# A nanobody against a DUF4911 protein from Desulfonatronum

Target, a DUF4911 domain-containing protein (possibly a single domain of it): MSESNTGRGPRWSSRIYLRVDPGDIAVMKFFLEACDNLAFLSTISPHTAVARLVFAPDQEIEVRRFLHAVALETPWTEVWSCRGNEP

Starting nanobody: QVQLVESGGGLVQPGGSLRLSCAASGFTRRILRAAWFRQAPGKEREGVSWLRVVRGSTTYVDSVKDRFTISRHNANNTVYLQMNMLKPEDTAIYYCAARVLNPYVPTSDPFDYWGQGTQVTVSS

The two are predicted to dock like this:
């Protein structure tokens, strides 16, 4: 299929922006740490409850499985997303 | 991988008490929820009590509310079910179950790991 050896140059990270209650951010971070820091979560706007996940583009399937798996513990809504290494 | 081992079952008279234990080992930081289920002879397995592991919140089915208490001991990764005012209809095999976070494989099951079960018999 696609070439596995594409290690030229730095890659841009993928991002998913989520609406998550501020009280659930620490819980989501705890679970990310338990999954070997699969993605990096930061609060963008505490007043609008927007947070951002940053992750390697080749981990998007795993990040989306993570989000589905934790939805009952930390309900979230996707606001916007941007795939790394894409225009 | 997570392993769950139940203990504490036995024979008790109506009105009596038992405390079930579920010891977890392995990747326990990935456990999202722990639960107790039970299965009486000839019946489907049913949920009894649930615990959200990180937040600590608990949920019970109506038939055991105010009689059963689920709790967790942080230091030894053990979940308990304290069963008071036991009734003959509580007779069942009790199972501990865990929902485990694993983003590397797809899953549709509500719980991923199950203990072997421990028998609780309430008989006069």
């Amino acid at each position: 299929m696609s070439e596995s050896n594409t290690g030229r140059g730095p890659r841009w990270s993928s991002r998913i922006y989520l609406r998550v209650d501020p009280g659930d951010i620490a819980v989501m971070k705890f679970f990310l740490e338990a999954c070997d820091n699969l993605a990096f979560l930061s609060t963008i706007s505490p007043h609008t409850a927007v947070a951002r996940l940053v992750f390697a583009p080749d981990q998007e399937i795993e990040v989306r499985r993570f989000l589905h798996a934790v939805a009952l513990e930390t309900p979230w809504t996707e606001v916007w997303s941007c795939r790394g290494n894409e225009p | 991988q997570v392993q769950l081992v139940e203990s504490g079952g036995g024979l008790v008279q109506p009105g009596g008490s038992l405390r079930l234990s579920c010891a977890a080992s392995g990747f326990t930081r990935r456990i999202l929820r722990a639960a107790w289920f039970r299965q009486a002879p000839g019946k489907e397995r049913e949920g009894v009590s649930w615990l959200r592991v990180v937040r600590g919140s608990t949920t019970y089915v109506d038939s055991v509310k105010d009689r059963f208490t689920i709790s967790r001991h942080n230091a030894n990764n053990t979940v308990y079910l304290q069963m008071n005012m036991l009734k003959p209809e509580d007779t069942a095999i009790y199972y501990c179950a865990a929902r485990v976070l694993n983003p590397y494989v797809p899953t549709s099951d509500p719980f991923d790991y199950w203990g072997q079960g421990t028998q609780v018999t309430v008989s006069s």

The site was mostly helical. Hydrophobic target residues V27, F30, F31, C35, L38, F66 and V70 lay among the charged D24, E33, D36, E62, R65 and E73, and all three nanobody CDRs made contact.

All structures and binding outcomes here were computed, not measured. Each round mutated the incumbent, the best design to that point, and was judged against it. Numbering is sequential along each chain and follows no antibody scheme.

## From F31 to R65

Round 1 changed I to R at position 31 in CDR1, where isoleucine only grazed target F31. This was predicted to be severely damaging, and no reliable binding pose emerged. So slight a contact cannot explain that, though isoleucine may have supported the loop's shape.

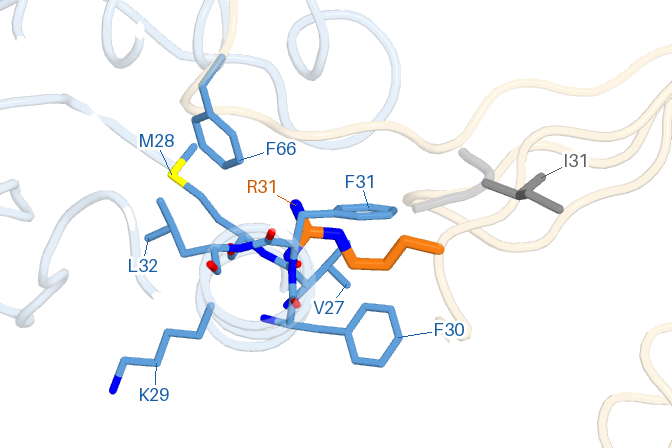
I to R at position 31, overlaid on the earlier pose near target F30 and F31, with the old side chain gray, the new one orange and target residues blue. Here and below, any dashes link polar atoms that lie close in one sampled model; the description keeps to bonds found in a majority of the models.

Round 2 combined L to S at position 32 with L to R at position 101. The first leucine had touched target F31 and E73, the second F31, C35, F66 and V70. The pair was predicted to be very harmful and could not be placed with confidence. Both mutations removed hydrophobic cover from F31, and burying arginine there was probably costly.

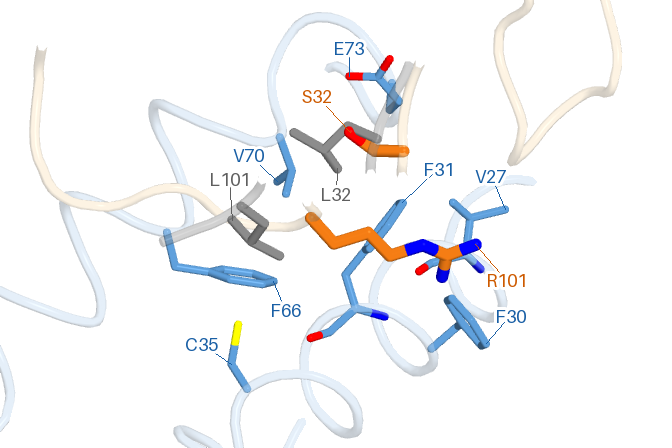
L to S at position 32 and L to R at position 101, overlaid on the earlier pose near target F31, C35, F66 and V70.

Round 3 made R to I at position 52 and Y to V at position 104. The arginine had formed a salt bridge with target E73, while the tyrosine lay against E62 and made a backbone hydrogen bond to R65. Heavy damage was predicted, again without a dependable pose. Losing either the charge or the ring could have been responsible.

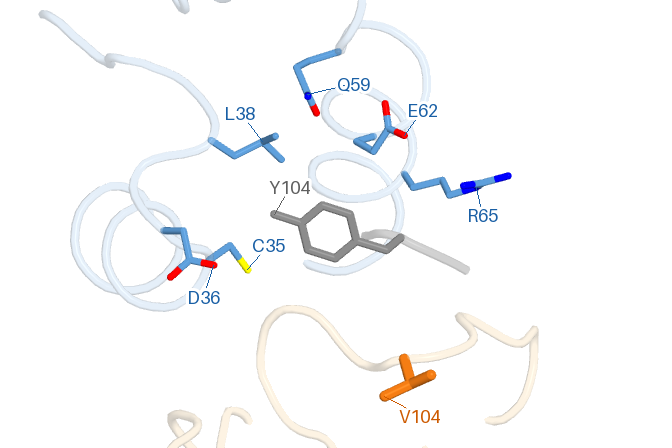
Y to V at position 104, overlaid on the earlier pose near target D36, E62 and R65.

Round 4 introduced P to I at position 103 and P to E at position 106, both in CDR3. The first proline had rested on target C35, L38, E62 and F66, and the second had brushed R65. The pair was predicted to be advantageous and became the incumbent. Isoleucine kept the same partners, and glutamate settled against R65, plausibly helped by their opposite charges. Binder R52 lost its salt bridge, which suggested it was dispensable.

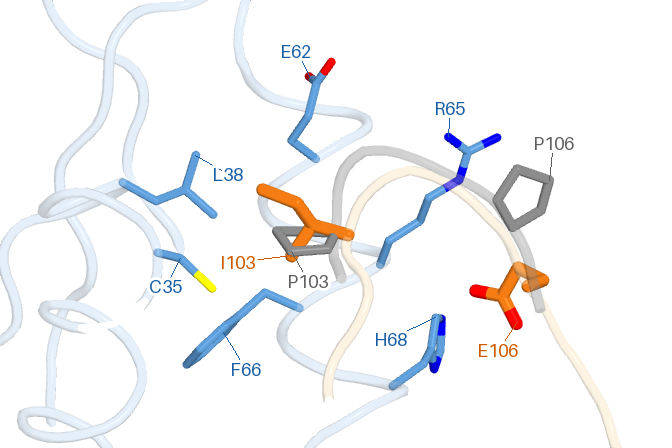
P to I at position 103 and P to E at position 106, with target C35, L38, E62, R65 and F66.

## Around F30, A34 and C35

Round 5 changed V to Y at position 54 in CDR2, where valine sat against target V27, F30 and F31. The mutation was predicted to be harmful. Tyrosine kept both phenylalanines but lost V27, and binder R29 lost its salt bridge to target E33. The larger ring may have fitted poorly.

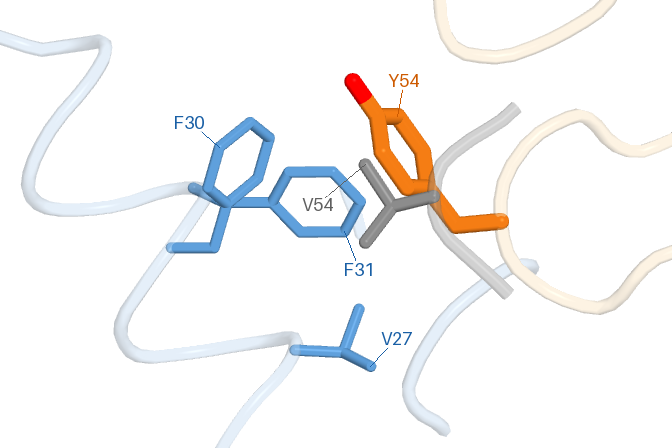
V to Y at position 54, with target V27, F30 and F31.

Round 6 tried R to W at position 29, whose arginine touched target F30 and A34 and paired with E33. It was predicted to be highly damaging, leaving no credible pose. A rigid, bulky ring perhaps could not follow the path of the flexible, charged arginine.

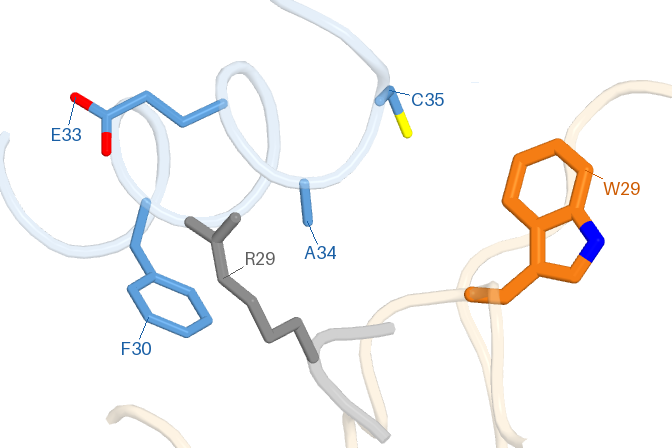
R to W at position 29, overlaid on the earlier pose near target F30, E33 and A34.

Round 7 joined R to I at position 30 with I to P at position 103, a reversion. The arginine had hydrogen-bonded to the backbone of target A34, and the isoleucine had covered C35, L38, E62 and F66. Predicted to be helpful, this design took over as incumbent, retaining binder E106.

The new I30 lay against target F30, F31 and A34, and proline touched C35, L38 and F66. Binder Y104 gained hydrogen bonds to target D36 and the C35 backbone. Fuller hydrophobic coverage probably contributed, although neither mutation was tested alone. The binder's R29 salt bridge and V54's contact with target V27 both disappeared, so their loss alone was unlikely to explain rounds 5 and 6.

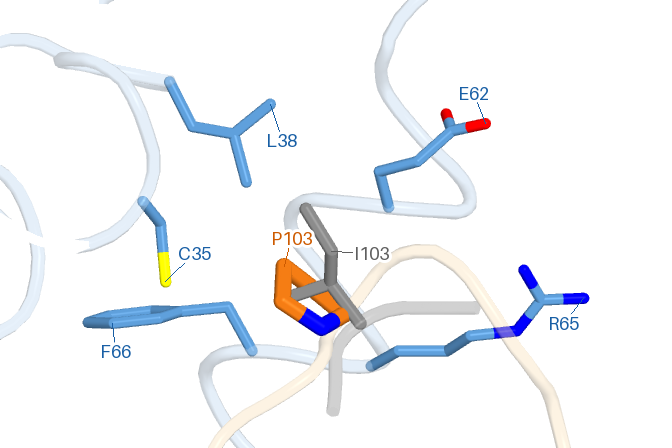
I to P at position 103, with target C35, L38, E62 and F66.

## The F66 patch and its charged neighbors

Round 8 paired R to T at position 55 with P to Y at position 103. The arginine had formed a salt bridge with target D24 and touched E73, hydrogen-bonding to its backbone, while proline sat on C35, L38 and F66. The prediction was strongly harmful. Threonine scarcely reached E73. Tyrosine bonded to the C35 backbone, but binder Y104 lost both its hydrogen bonds and L101 left target V70, suggesting that the ring crowded its neighbors.

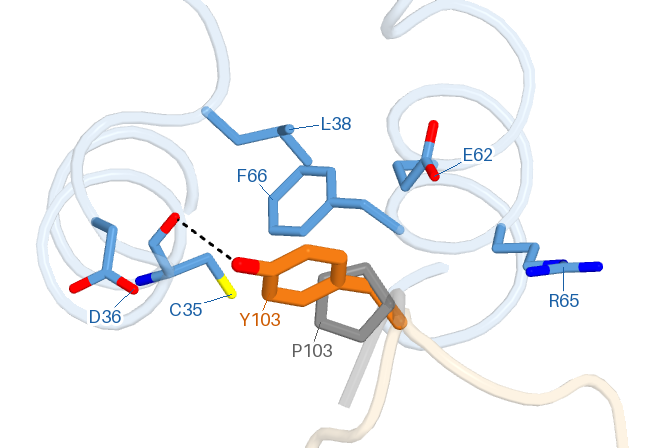
P to Y at position 103, with target C35, D36, L38 and F66.

Round 9 made V to I at position 105 and S to K at position 108. Valine had skimmed target R65, and serine had no lasting contact. The pair was predicted to be tolerated, with no clear gain, and was not kept. Both side chains stayed peripheral, which likely explained the indifference.

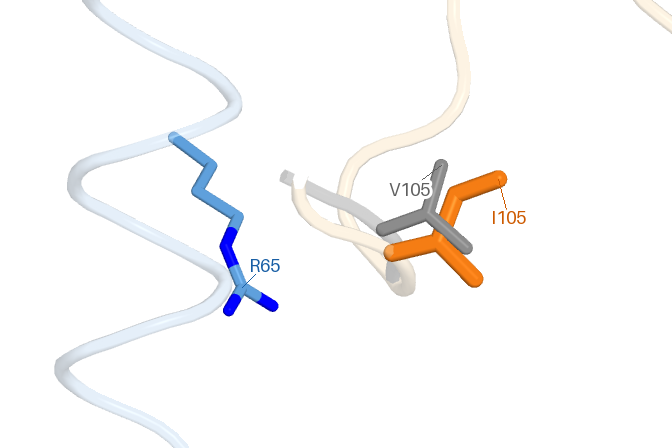
V to I at position 105, with target R65.

Round 10 brought R to N at position 52 and P to H at position 103. Arginine was by then only brushing target L72 and E73, and proline still covered C35, L38 and F66. Together they were predicted to be very damaging. Asparagine hardly touched the target. Histidine added E62, but binder L101 again lost target V70 and Y104 its bond to C35, hinting at similar crowding.

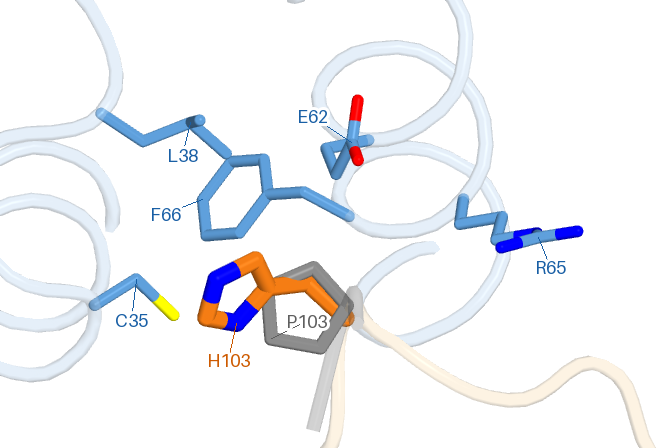
P to H at position 103, with target C35, L38, E62 and F66.

Round 11 combined R to G at position 55 with P to T at position 103, replacing the residues that engaged target D24 and E73, and C35, L38 and F66, respectively. Severe harm was predicted, and no trustworthy pose was found. Glycine offered no side chain and threonine put a hydroxyl by a hydrophobic patch, either of which could have mattered.

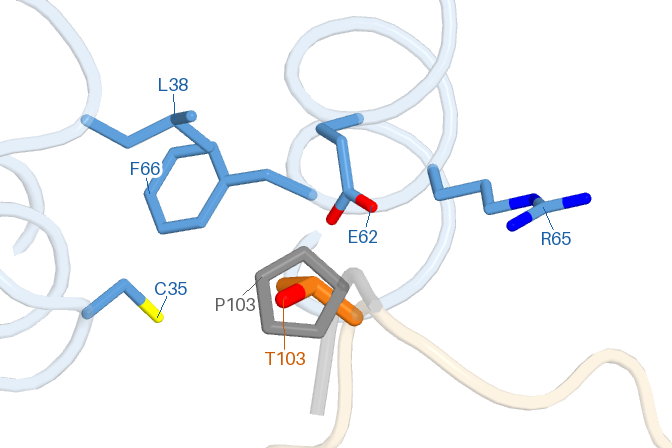
P to T at position 103, overlaid on the earlier pose near target C35, L38 and F66.

## Between F31 and E73

Round 12 changed I to F at position 30, where isoleucine touched target F30, F31 and A34. It was predicted to be harmless, but isoleucine stayed. The ring met both target phenylalanines and gave up A34, suggesting that hydrophobic character mattered more than exact shape.

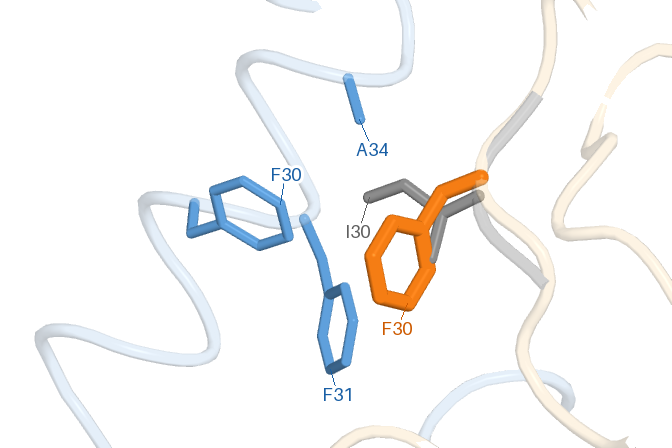
I to F at position 30, with target F30, F31 and A34.

Round 13 made L to K at position 32 and R to M at position 33. Leucine had touched target F31, while arginine lay on L72 and formed a salt bridge with E73. This pair was predicted to be damaging. Lysine took over the salt bridge and methionine touched L72 and E73, but the pose shifted and binder I30 lost target F31 and A34. The new polar contacts apparently did not repay the lost packing.

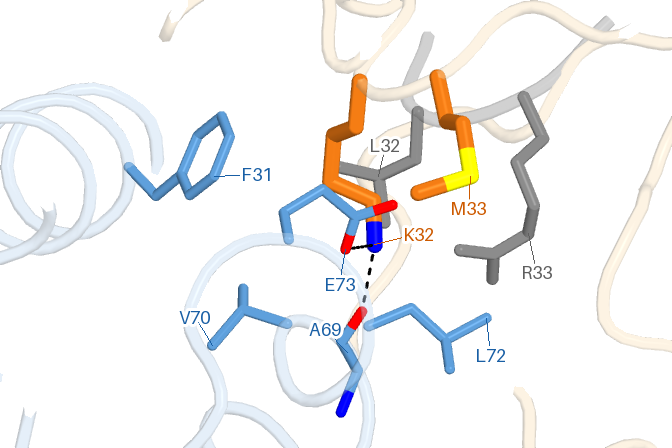
L to K at position 32 and R to M at position 33, with target F31, A69, L72 and E73.

Round 14 tried L to Y at position 101 and Y to F at position 104. Leucine had spanned target F31, C35, F66 and V70, and tyrosine had touched E62 and hydrogen-bonded to C35 and D36. The result was predicted to be extremely harmful, with no convincing pose. Extra bulk at 101, the missing hydroxyl at 104, or both were plausible causes.

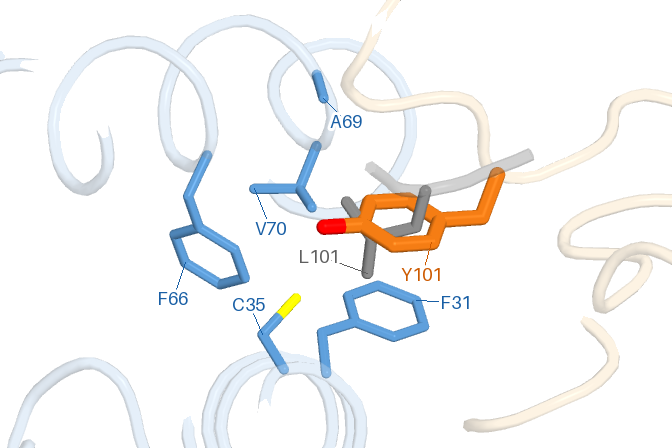
L to Y at position 101, overlaid on the earlier pose near target F31, C35, F66 and V70.

Round 15 changed V to Q at both positions 54 and 105, which had touched target F31 and, faintly, R65. The prediction was again harmful, though less so. Binder Q54 lay on target F30 and F31, Q105 stayed marginal, and Y104 lost its bond to target D36. A longer, polar side chain probably suited the aromatic patch poorly.

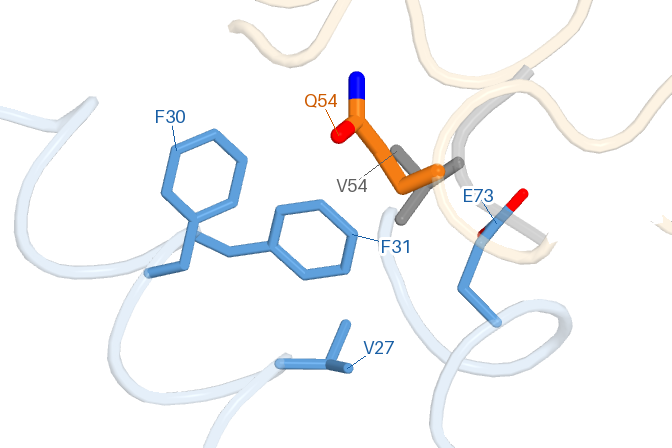
V to Q at position 54, with target V27, F30 and F31.

Round 16 changed R to L at position 55, whose arginine paired with target D24 and contacted E73, including its backbone. The mutation was predicted to be advantageous and was kept. Leucine rested on V27 and E73, and binder R33 gained a hydrogen bond to the backbone of target A69. Covering V27 seemed worth more than the salt bridge, something the small threonine and glycine tried earlier were ill suited to do.

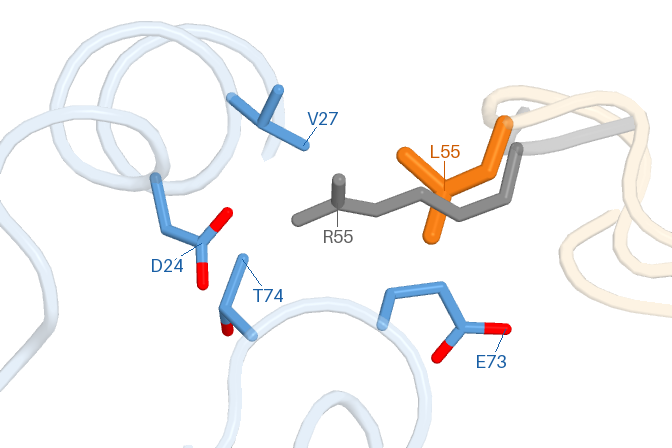
R to L at position 55, with target D24, V27 and E73.

## What the target wants

The best design came from round 16. It carried R to I at position 30, R to L at position 55 and P to E at position 106. Its modeled interface was confident, and it was predicted to bind far better than the start.

Final nanobody: QVQLVESGGGLVQPGGSLRLSCAASGFTRIILRAAWFRQAPGKEREGVSWLRVVLGSTTYVDSVKDRFTISRHNANNTVYLQMNMLKPEDTAIYYCAARVLNPYVETSDPFDYWGQGTQVTVSS

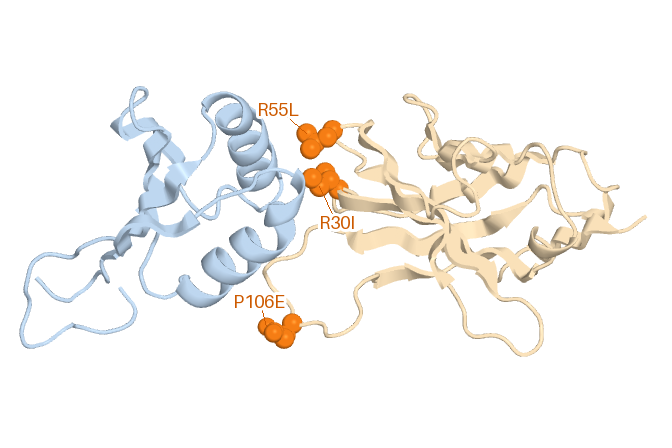
The final complex, with the target pale blue, the nanobody pale orange and side chains differing from the start as orange spheres.

The predictions favored a hydrophobic center. Binder position 30 accepted isoleucine or phenylalanine against target F30 and F31, alongside binder L32 and a compact V54, while leucine at 55 reached target V27. Binder L101 and P103 covered the target surface formed by F31, C35, L38, F66 and V70.

The favored design kept its polar contacts around that center: binder R33 with target E73, Y104 with D36 and the C35 backbone, and E106 in a salt bridge with R65. Binder positions 105 and 108 showed some latitude.

The predictions argued against arginine at binder position 31, tryptophan at 29 and tyrosine at 54. They also disfavored polar residues at 32 and 54, polar or aromatic ones at 101 and 103, and replacing Y104, although that evidence came from paired mutations.